# Shaping a nanobody against a clostridial U32 family peptidase

The target is a U32 family peptidase from Clostridia, and the sequence used here may be a single domain of it. The binding site spans strands and neighbouring helix and loop residues, with exposed leucines among polar and charged side chains.

Target sequence: MEAILVQVNPKEIDFLNKIIEGYDGLAMVTTADAKEGLVEVHVTPDTREEVIRILEDFPVPVKILRR

Starting nanobody: QVQLQESGGGLVQPGGSLRLSCAASGSALSAYTVGWYRQPPGKQREWVATITSSGSTYYADSVKGRFAISRDNAKNTVYLQMNDLKPEDTAVYYCNAFDGDGDSWGQGTQVTVSS

Structure prediction before any mutation:
Amino acid sequence: MEAILVQVNPKEIDFLNKIIEGYDGLAMVTTADAKEGLVEVHVTPDTREEVIRILEDFPVPVKILRR
Amino acid sequence: QVQLQESGGGLVQPGGSLRLSCAASGSALSAYTVGWYRQPPGKQREWVATITSSGSTYYADSVKGRFAISRDNAKNTVYLQMNDLKPEDTAVYYCNAFDGDGDSWGQGTQVTVSS
């Protein structure tokens, strides 16, 4: 299953990781390009829709590229 | 602030090819993540492809294998080579430059794929 690909301000990568980590076992975040703010959010089929909802309502701007 | 101008759109038959250009002024595009987006008639703007400042490329599933994004820093221009075009590729195509804080958008170029 392909990861969700998102783009954020690079300074927000650590914040994104902390928020996602706070949802024990929901998803894992890996950085695709730290300088550009590109981040992969790894989900399961069961968690994908909930994770997208969280990203759409995120406290800082998040661009969802690949859903 | 970077200013973007798209060009290269037009009318093409299914199976044809076009190359879109996104020319930048005001700043070096080499420092930006550059993306192509498209807005089909009556639909929301959707992401198509991205090239990072380091040259890594990413594509939407619907265009993977048919479209290729590339960068020519000497010309301060990013390209979208579109091959095997289909009617569903009909849209206004927009170039976007992202610098970490905000987006700069071009005005768009129309691509119409019709027999």

Every structure and every effect on binding described here comes from computation rather than measurement. Residues are numbered sequentially along each chain, not by an antibody scheme.

At the start, binder T33 in CDR1 and T52 and S53 in CDR2 gather around target E36. The binder's W47 and Y58 cover target leucines. In CDR3, F98 rests on target Q7 and V8, G100 and D101 hydrogen-bond to target N9, and D103 forms a salt bridge with target K63. Each trial mutates the best design so far, called the working design, and is compared with it.

## CDR1 and CDR2 at target E36 and the leucines

Trial 1 makes S53D in CDR2. With it in place, the binder is predicted to fall far short of the working design. S53 hydrogen-bonds to target E36, whereas the mutant cannot be placed reliably on the target. Repulsion between two neighbouring carboxylates is a likely cause.

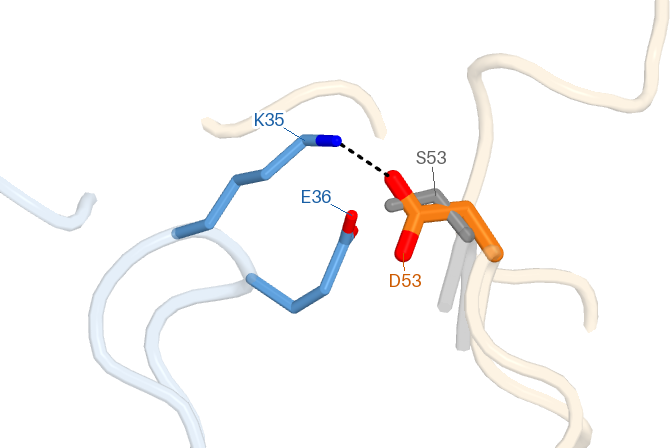
S53D beside target K35 and E36, with the old side chain gray, the new one orange and target residues blue. Each close-up shows one of several predicted models, with close polar atoms joined by dashes; some don't hold up in repeat predictions, and the text doesn't count them.

Trial 2 makes T33W in CDR1, and the model suggests that it leaves affinity lower than before. T33 also hydrogen-bonds to target E36, and with tryptophan no dependable binding arrangement emerges. The indole is probably too bulky for this position.

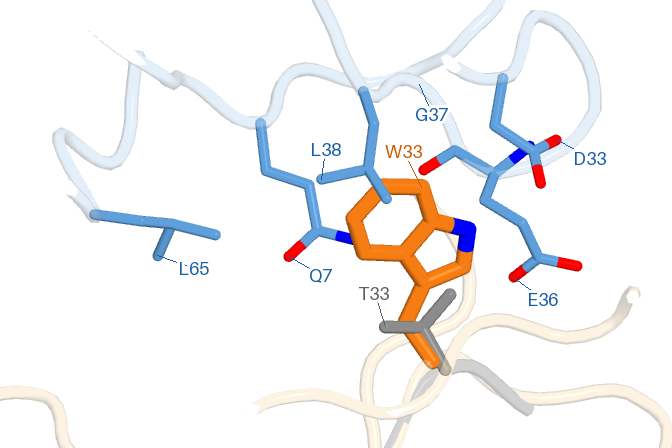
T33W laid onto the earlier design's pose, near target Q7, D33, E36, L38 and L65.

Trial 3 tests mutant S53R; predicted binding is roughly preserved. Arginine replaces the hydrogen bond to target E36 with a salt bridge and bonds to the backbone of target K35, while binder W47 loses contact with target L5. Positive charge seems to suit this spot better than negative charge, but without a net gain, serine stays.

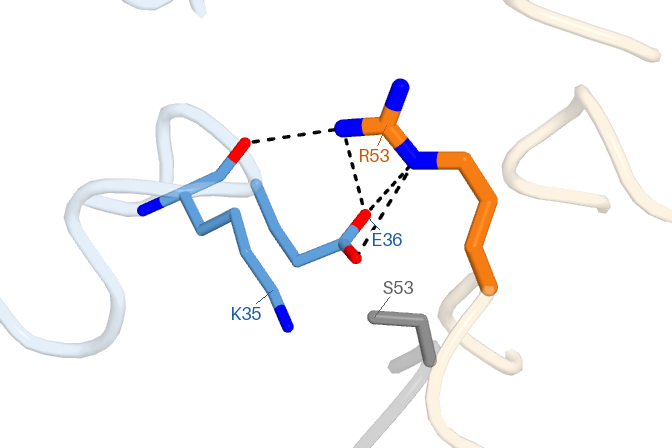
S53R with target K35 and E36.

Should Y58L be made in CDR2, as in trial 4, recognition of the target is expected to improve. Tyrosine lies against target L5 and L38, and leucine keeps only L38. Elsewhere, binder S54 takes over hydrogen bonding to target E36 from T33 and S53, binder Y37 settles against target K63, and W47 leaves target L5. The smaller hydrophobic side chain may let the whole face seat more comfortably. Y58L enters the working design.

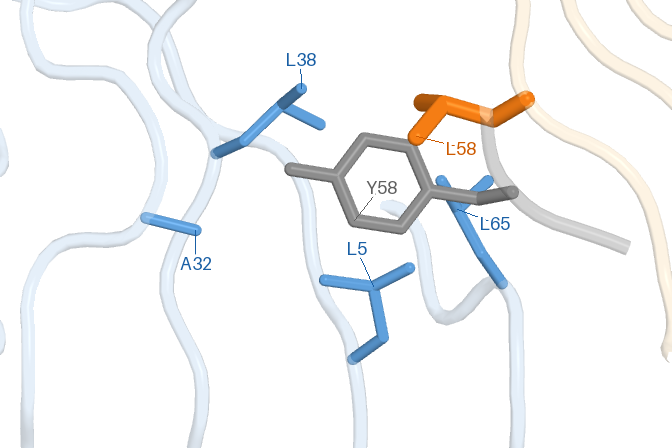
Y58L with target L5, A32, L38 and L65.

## CDR3 at target N9

Trial 5 combines G100S and G102D in CDR3. With both in place, the modelled binder underperforms the working design. G100 only grazes target N9 and P61, while serine sits against N9. Position 102 has no lasting contact before or after, and binder Y37 loses its packing against target K63. The loop may miss the flexibility of glycine, but neither mutation can be blamed separately.

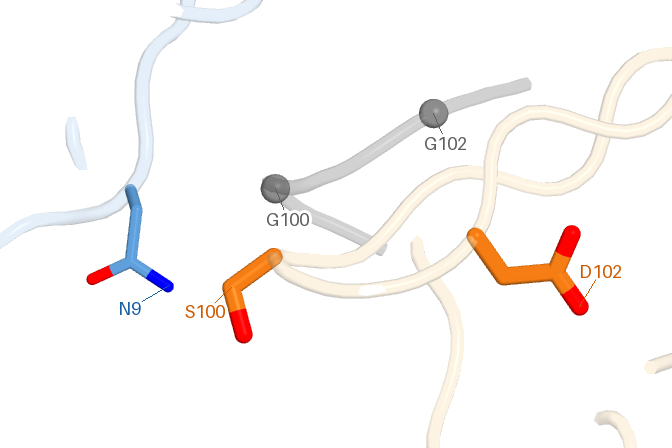
G100S and G102D with target N9.

Trial 6 makes G100L, which the model suggests leaves affinity far lower than before. Glycine's light contact with target N9 and P61 gives way to a complex with no trustworthy placement. The loop, as it sits in this working design, may not accommodate the side chain.

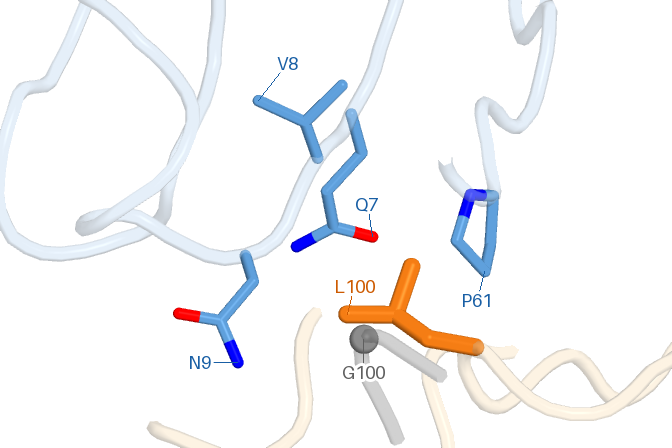
G100L with target Q7, V8, N9 and P61.

Trial 7 tests mutant G100D; computed binding is greatly diminished. Again the binder's position is uncertain, so there are no new contacts to interpret. Lost backbone freedom or the cost of drawing a charge out of water could contribute. The working design keeps G100.

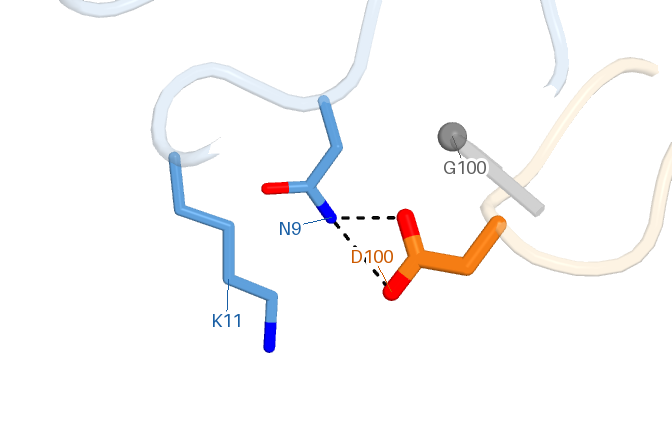
G100D with target N9 and K11.

## The small side chains of CDR1 and CDR2

Should S53T and S56T be made together in CDR2, as in trial 8, recognition is predicted to improve. Position 53 just brushes target E36 with either residue, and position 56 has no persistent partner, so the contacts do not explain the gain. Threonine's branched side chain may steady the loop. Both mutations are carried forward, with their separate contributions unknown.

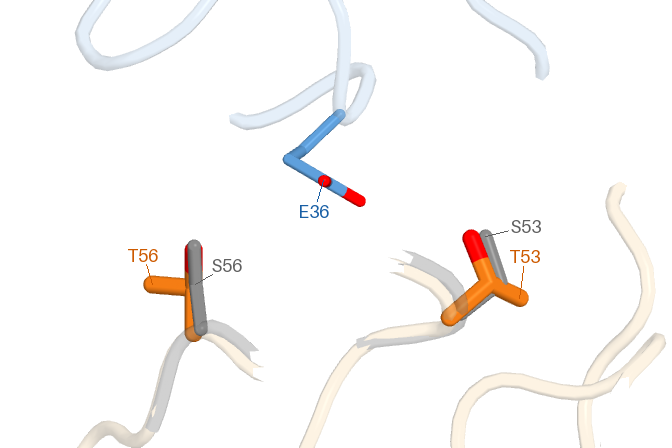
S53T and S56T with target E36.

With A31S in place in trial 9, the binder is predicted to match the working design. Neither alanine nor serine at this CDR1 position holds a contact with the target, so the added hydroxyl presumably has little to do. A31 stays.

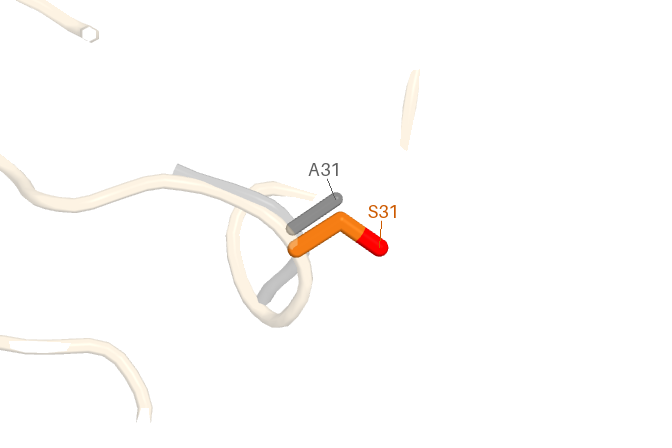
A31S, with no target residue close enough to be drawn.

Trial 10 makes S54P in CDR2, and the model suggests that affinity drops steeply. Serine hydrogen-bonds to target E36, whereas proline merely leans on it. Proline also removes the backbone NH and restricts the backbone angles, which may distort the turn facing the glutamate.

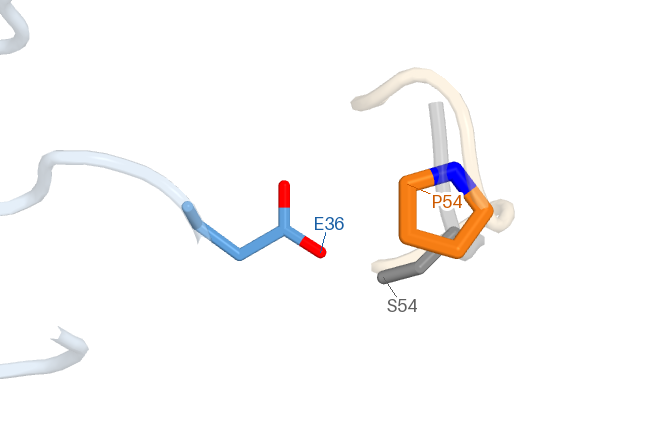
S54P with target E36.

Trial 11 tests the double mutant T33N and T52S; predicted binding is about the same. Asparagine at binder position 33 keeps threonine's hydrogen bond and packing with target Q7. At position 52, packing against target E36 becomes a hydrogen bond. An even result could mean two neutral mutations or two that cancel, and the pair is not adopted.

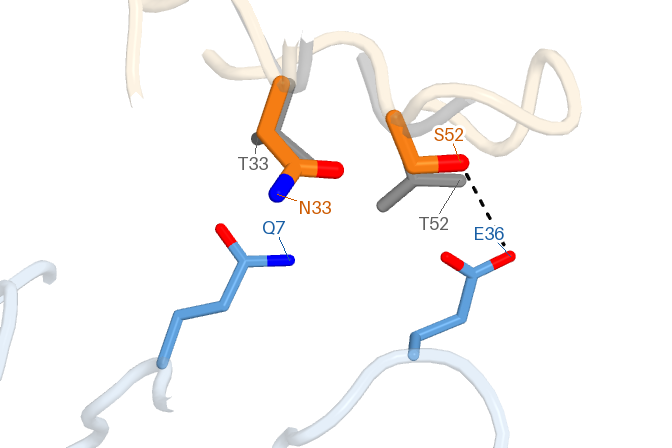
T33N and T52S with target Q7 and E36.

## Around target Q7, V8 and N9

Should F98Y and D101Y be made in CDR3, as in trial 12, recognition is expected to deteriorate. F98 lies across target Q7, V8, P61 and K63, but tyrosine retains only K63. Position 101 loses its faint contact with target N9 and P61. The reduced packing plausibly accounts for the decline, though this trial cannot separate the mutations.

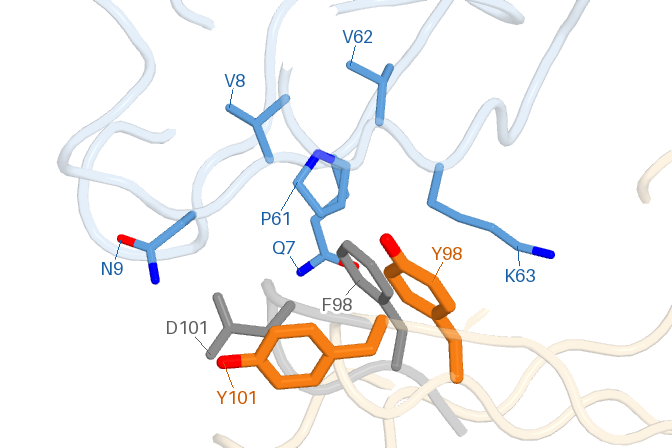
F98Y and D101Y with target Q7, V8, N9, P61 and K63.

Trial 13 makes T33N alone. With it in place, the binder is predicted to outbind the working design. Both residues touch and hydrogen-bond to target Q7, so the contacts show no obvious cause, although the longer amide may offer better geometry. Trial 11 starts from the same design, which suggests that T52S cancels the benefit there. T33N joins the working design.

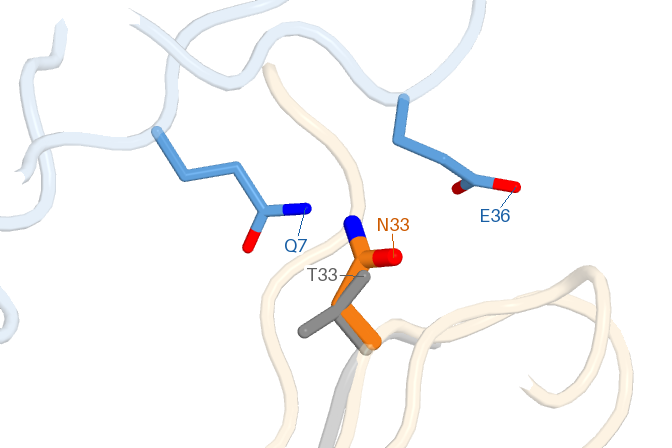
T33N with target Q7 and E36.

Trial 14 isolates F98Y, and the model suggests that it leaves affinity much lower. Tyrosine gains a hydrogen bond to the backbone of target Q7 and still touches Q7 and K63, but loses target V8 and P61. Satisfying the hydroxyl may pull the ring from its nonpolar seat, costing more than the new bond repays.

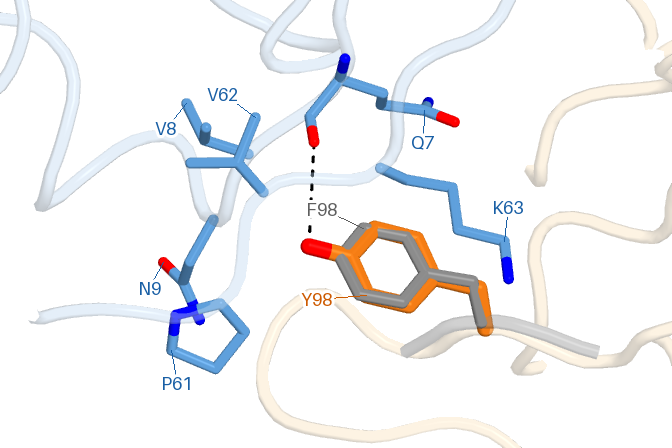
F98Y with target Q7, V8, P61 and K63.

Trial 15 tests mutant N33S; modelled binding is essentially preserved. Serine keeps the hydrogen bond to target Q7 while giving up the packing, which suggests that a compact polar group meets the main need here. N33 stays.

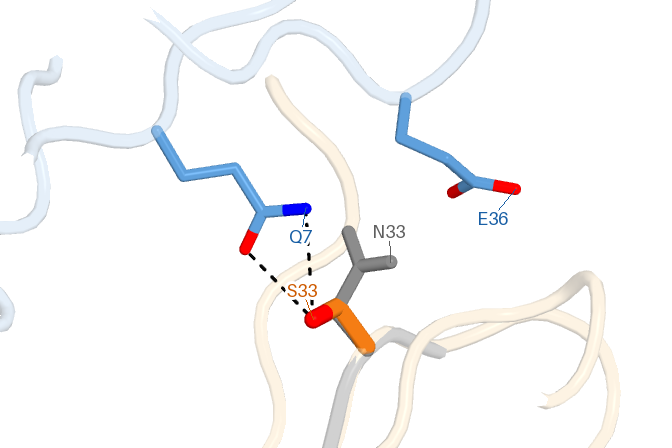
N33S with target Q7 and E36.

Should D101E be made in CDR3, as in trial 16, recognition is predicted to continue largely unaltered. The longer acid keeps the hydrogen bond to target N9 and adds a salt bridge with target K11. Ion pairs between flexible surface side chains often yield little because water competes for them, and that may apply here. D101 is retained.

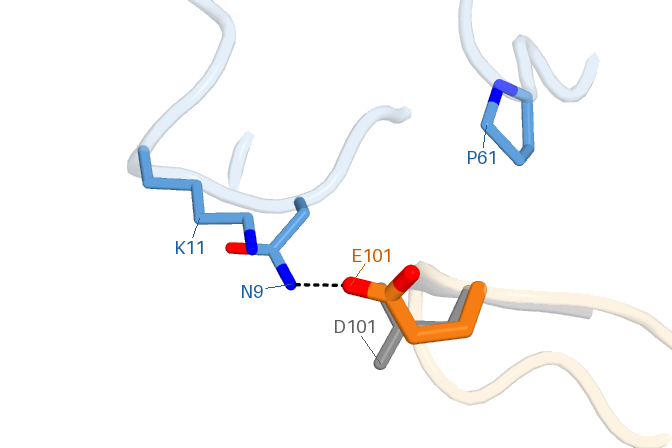
D101E with target N9, K11 and P61.

## The loops facing target E36 and N9

Trial 17 makes T52I in CDR2. With it in place, the modelled binder falls far below the working design. T52 both rests against and hydrogen-bonds to target E36, while the mutant finds no convincing fit. Isoleucine keeps the branching but is larger and has no hydroxyl, so it probably crowds the carboxylate while denying it a partner.

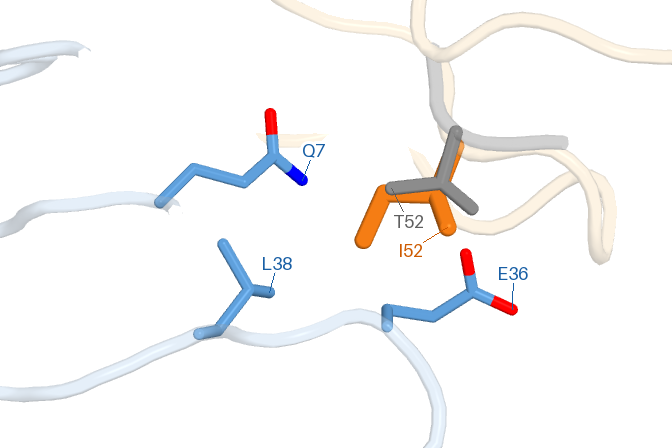
T52I with target Q7, E36 and L38.

Trial 18 makes S54L, which the model suggests leaves affinity about where it was. Serine's backbone and side-chain hydrogen bonds to target E36 give way to packing, and binder T56 picks up a bond to E36, perhaps in compensation. This tolerance points to backbone restriction as the trouble with proline in trial 10. S54 stays.

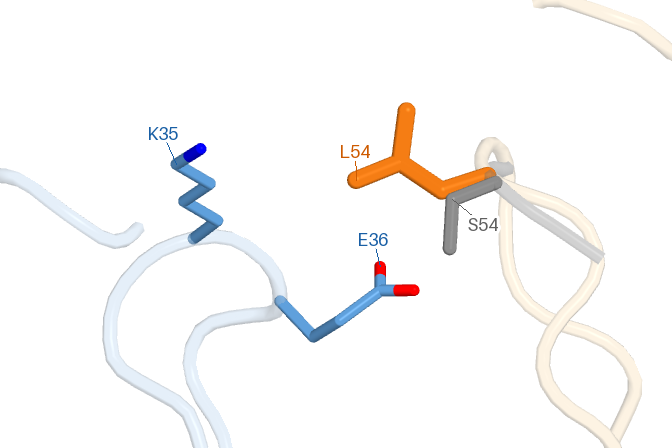
S54L with target K35 and E36.

Trial 19 tests mutant G100L on the current working design; predicted binding is enhanced. Where glycine skims target N9 and P61, leucine lies against Q7, V8 and N9, and the binder shifts. Binder N33 moves from target Q7 to E36, Y37 hydrogen-bonds to the backbone of target L65, and W47 loses its contact with L65.

The same mutation fares very poorly in trial 6, and the two backgrounds differ only by T33N, S53T and S56T. Some or all of these presumably allow an orientation with room for leucine. G100L is kept.

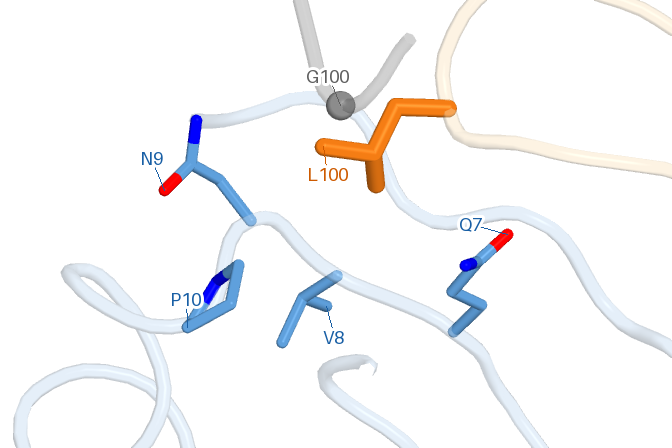
G100L with target Q7, V8, N9 and P10.

## The assembled interface

The best design overall carries T33N, S53T, S56T, Y58L and G100L. It is predicted to bind far better than the starting nanobody, and its interface is modelled with confidence.

Final sequence: QVQLQESGGGLVQPGGSLRLSCAASGSALSAYNVGWYRQPPGKQREWVATITTSGTTLYADSVKGRFAISRDNAKNTVYLQMNDLKPEDTAVYYCNAFDLDGDSWGQGTQVTVSS

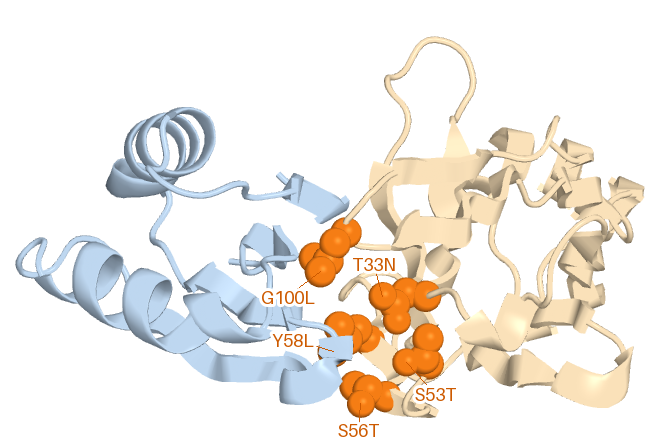
The final complex, with the target pale blue, the binder pale orange and side chains that differ from the start as orange spheres.

The predictions favor hydrophobic cover in two areas. Binder W47 and L58 meet at target L5 and extend to target R66 and A32, respectively, with leucine preferred to tyrosine at 58. In CDR3, F98 covers target Q7 and L65, and L100 covers target Q7 through N9. Leucine at 100 helps only in the background containing N33, T53 and T56, so it should be transferred with them.

Around the target's acidic D33 and E36, the predictions favor compact, neutral hydrogen-bonding side chains. Binder N33 and T53 engage target E36, while T52 and T56 engage target D33. Target K63 is held by a salt bridge from binder D103 and by the backbone of D99 and G102, although no trial isolates those contacts.

The predictions argue against an acid at binder position 53, tryptophan at 33, isoleucine at 52, proline at 54 and tyrosine at 98. Aspartate at 100 also fares poorly in the one background tested. Added salt bridges from 53 or 101 bring no clear predicted gain, so the favored binder pairs well-fitted nonpolar side chains at 58, 98 and 100 with small polar ones around the target's acids.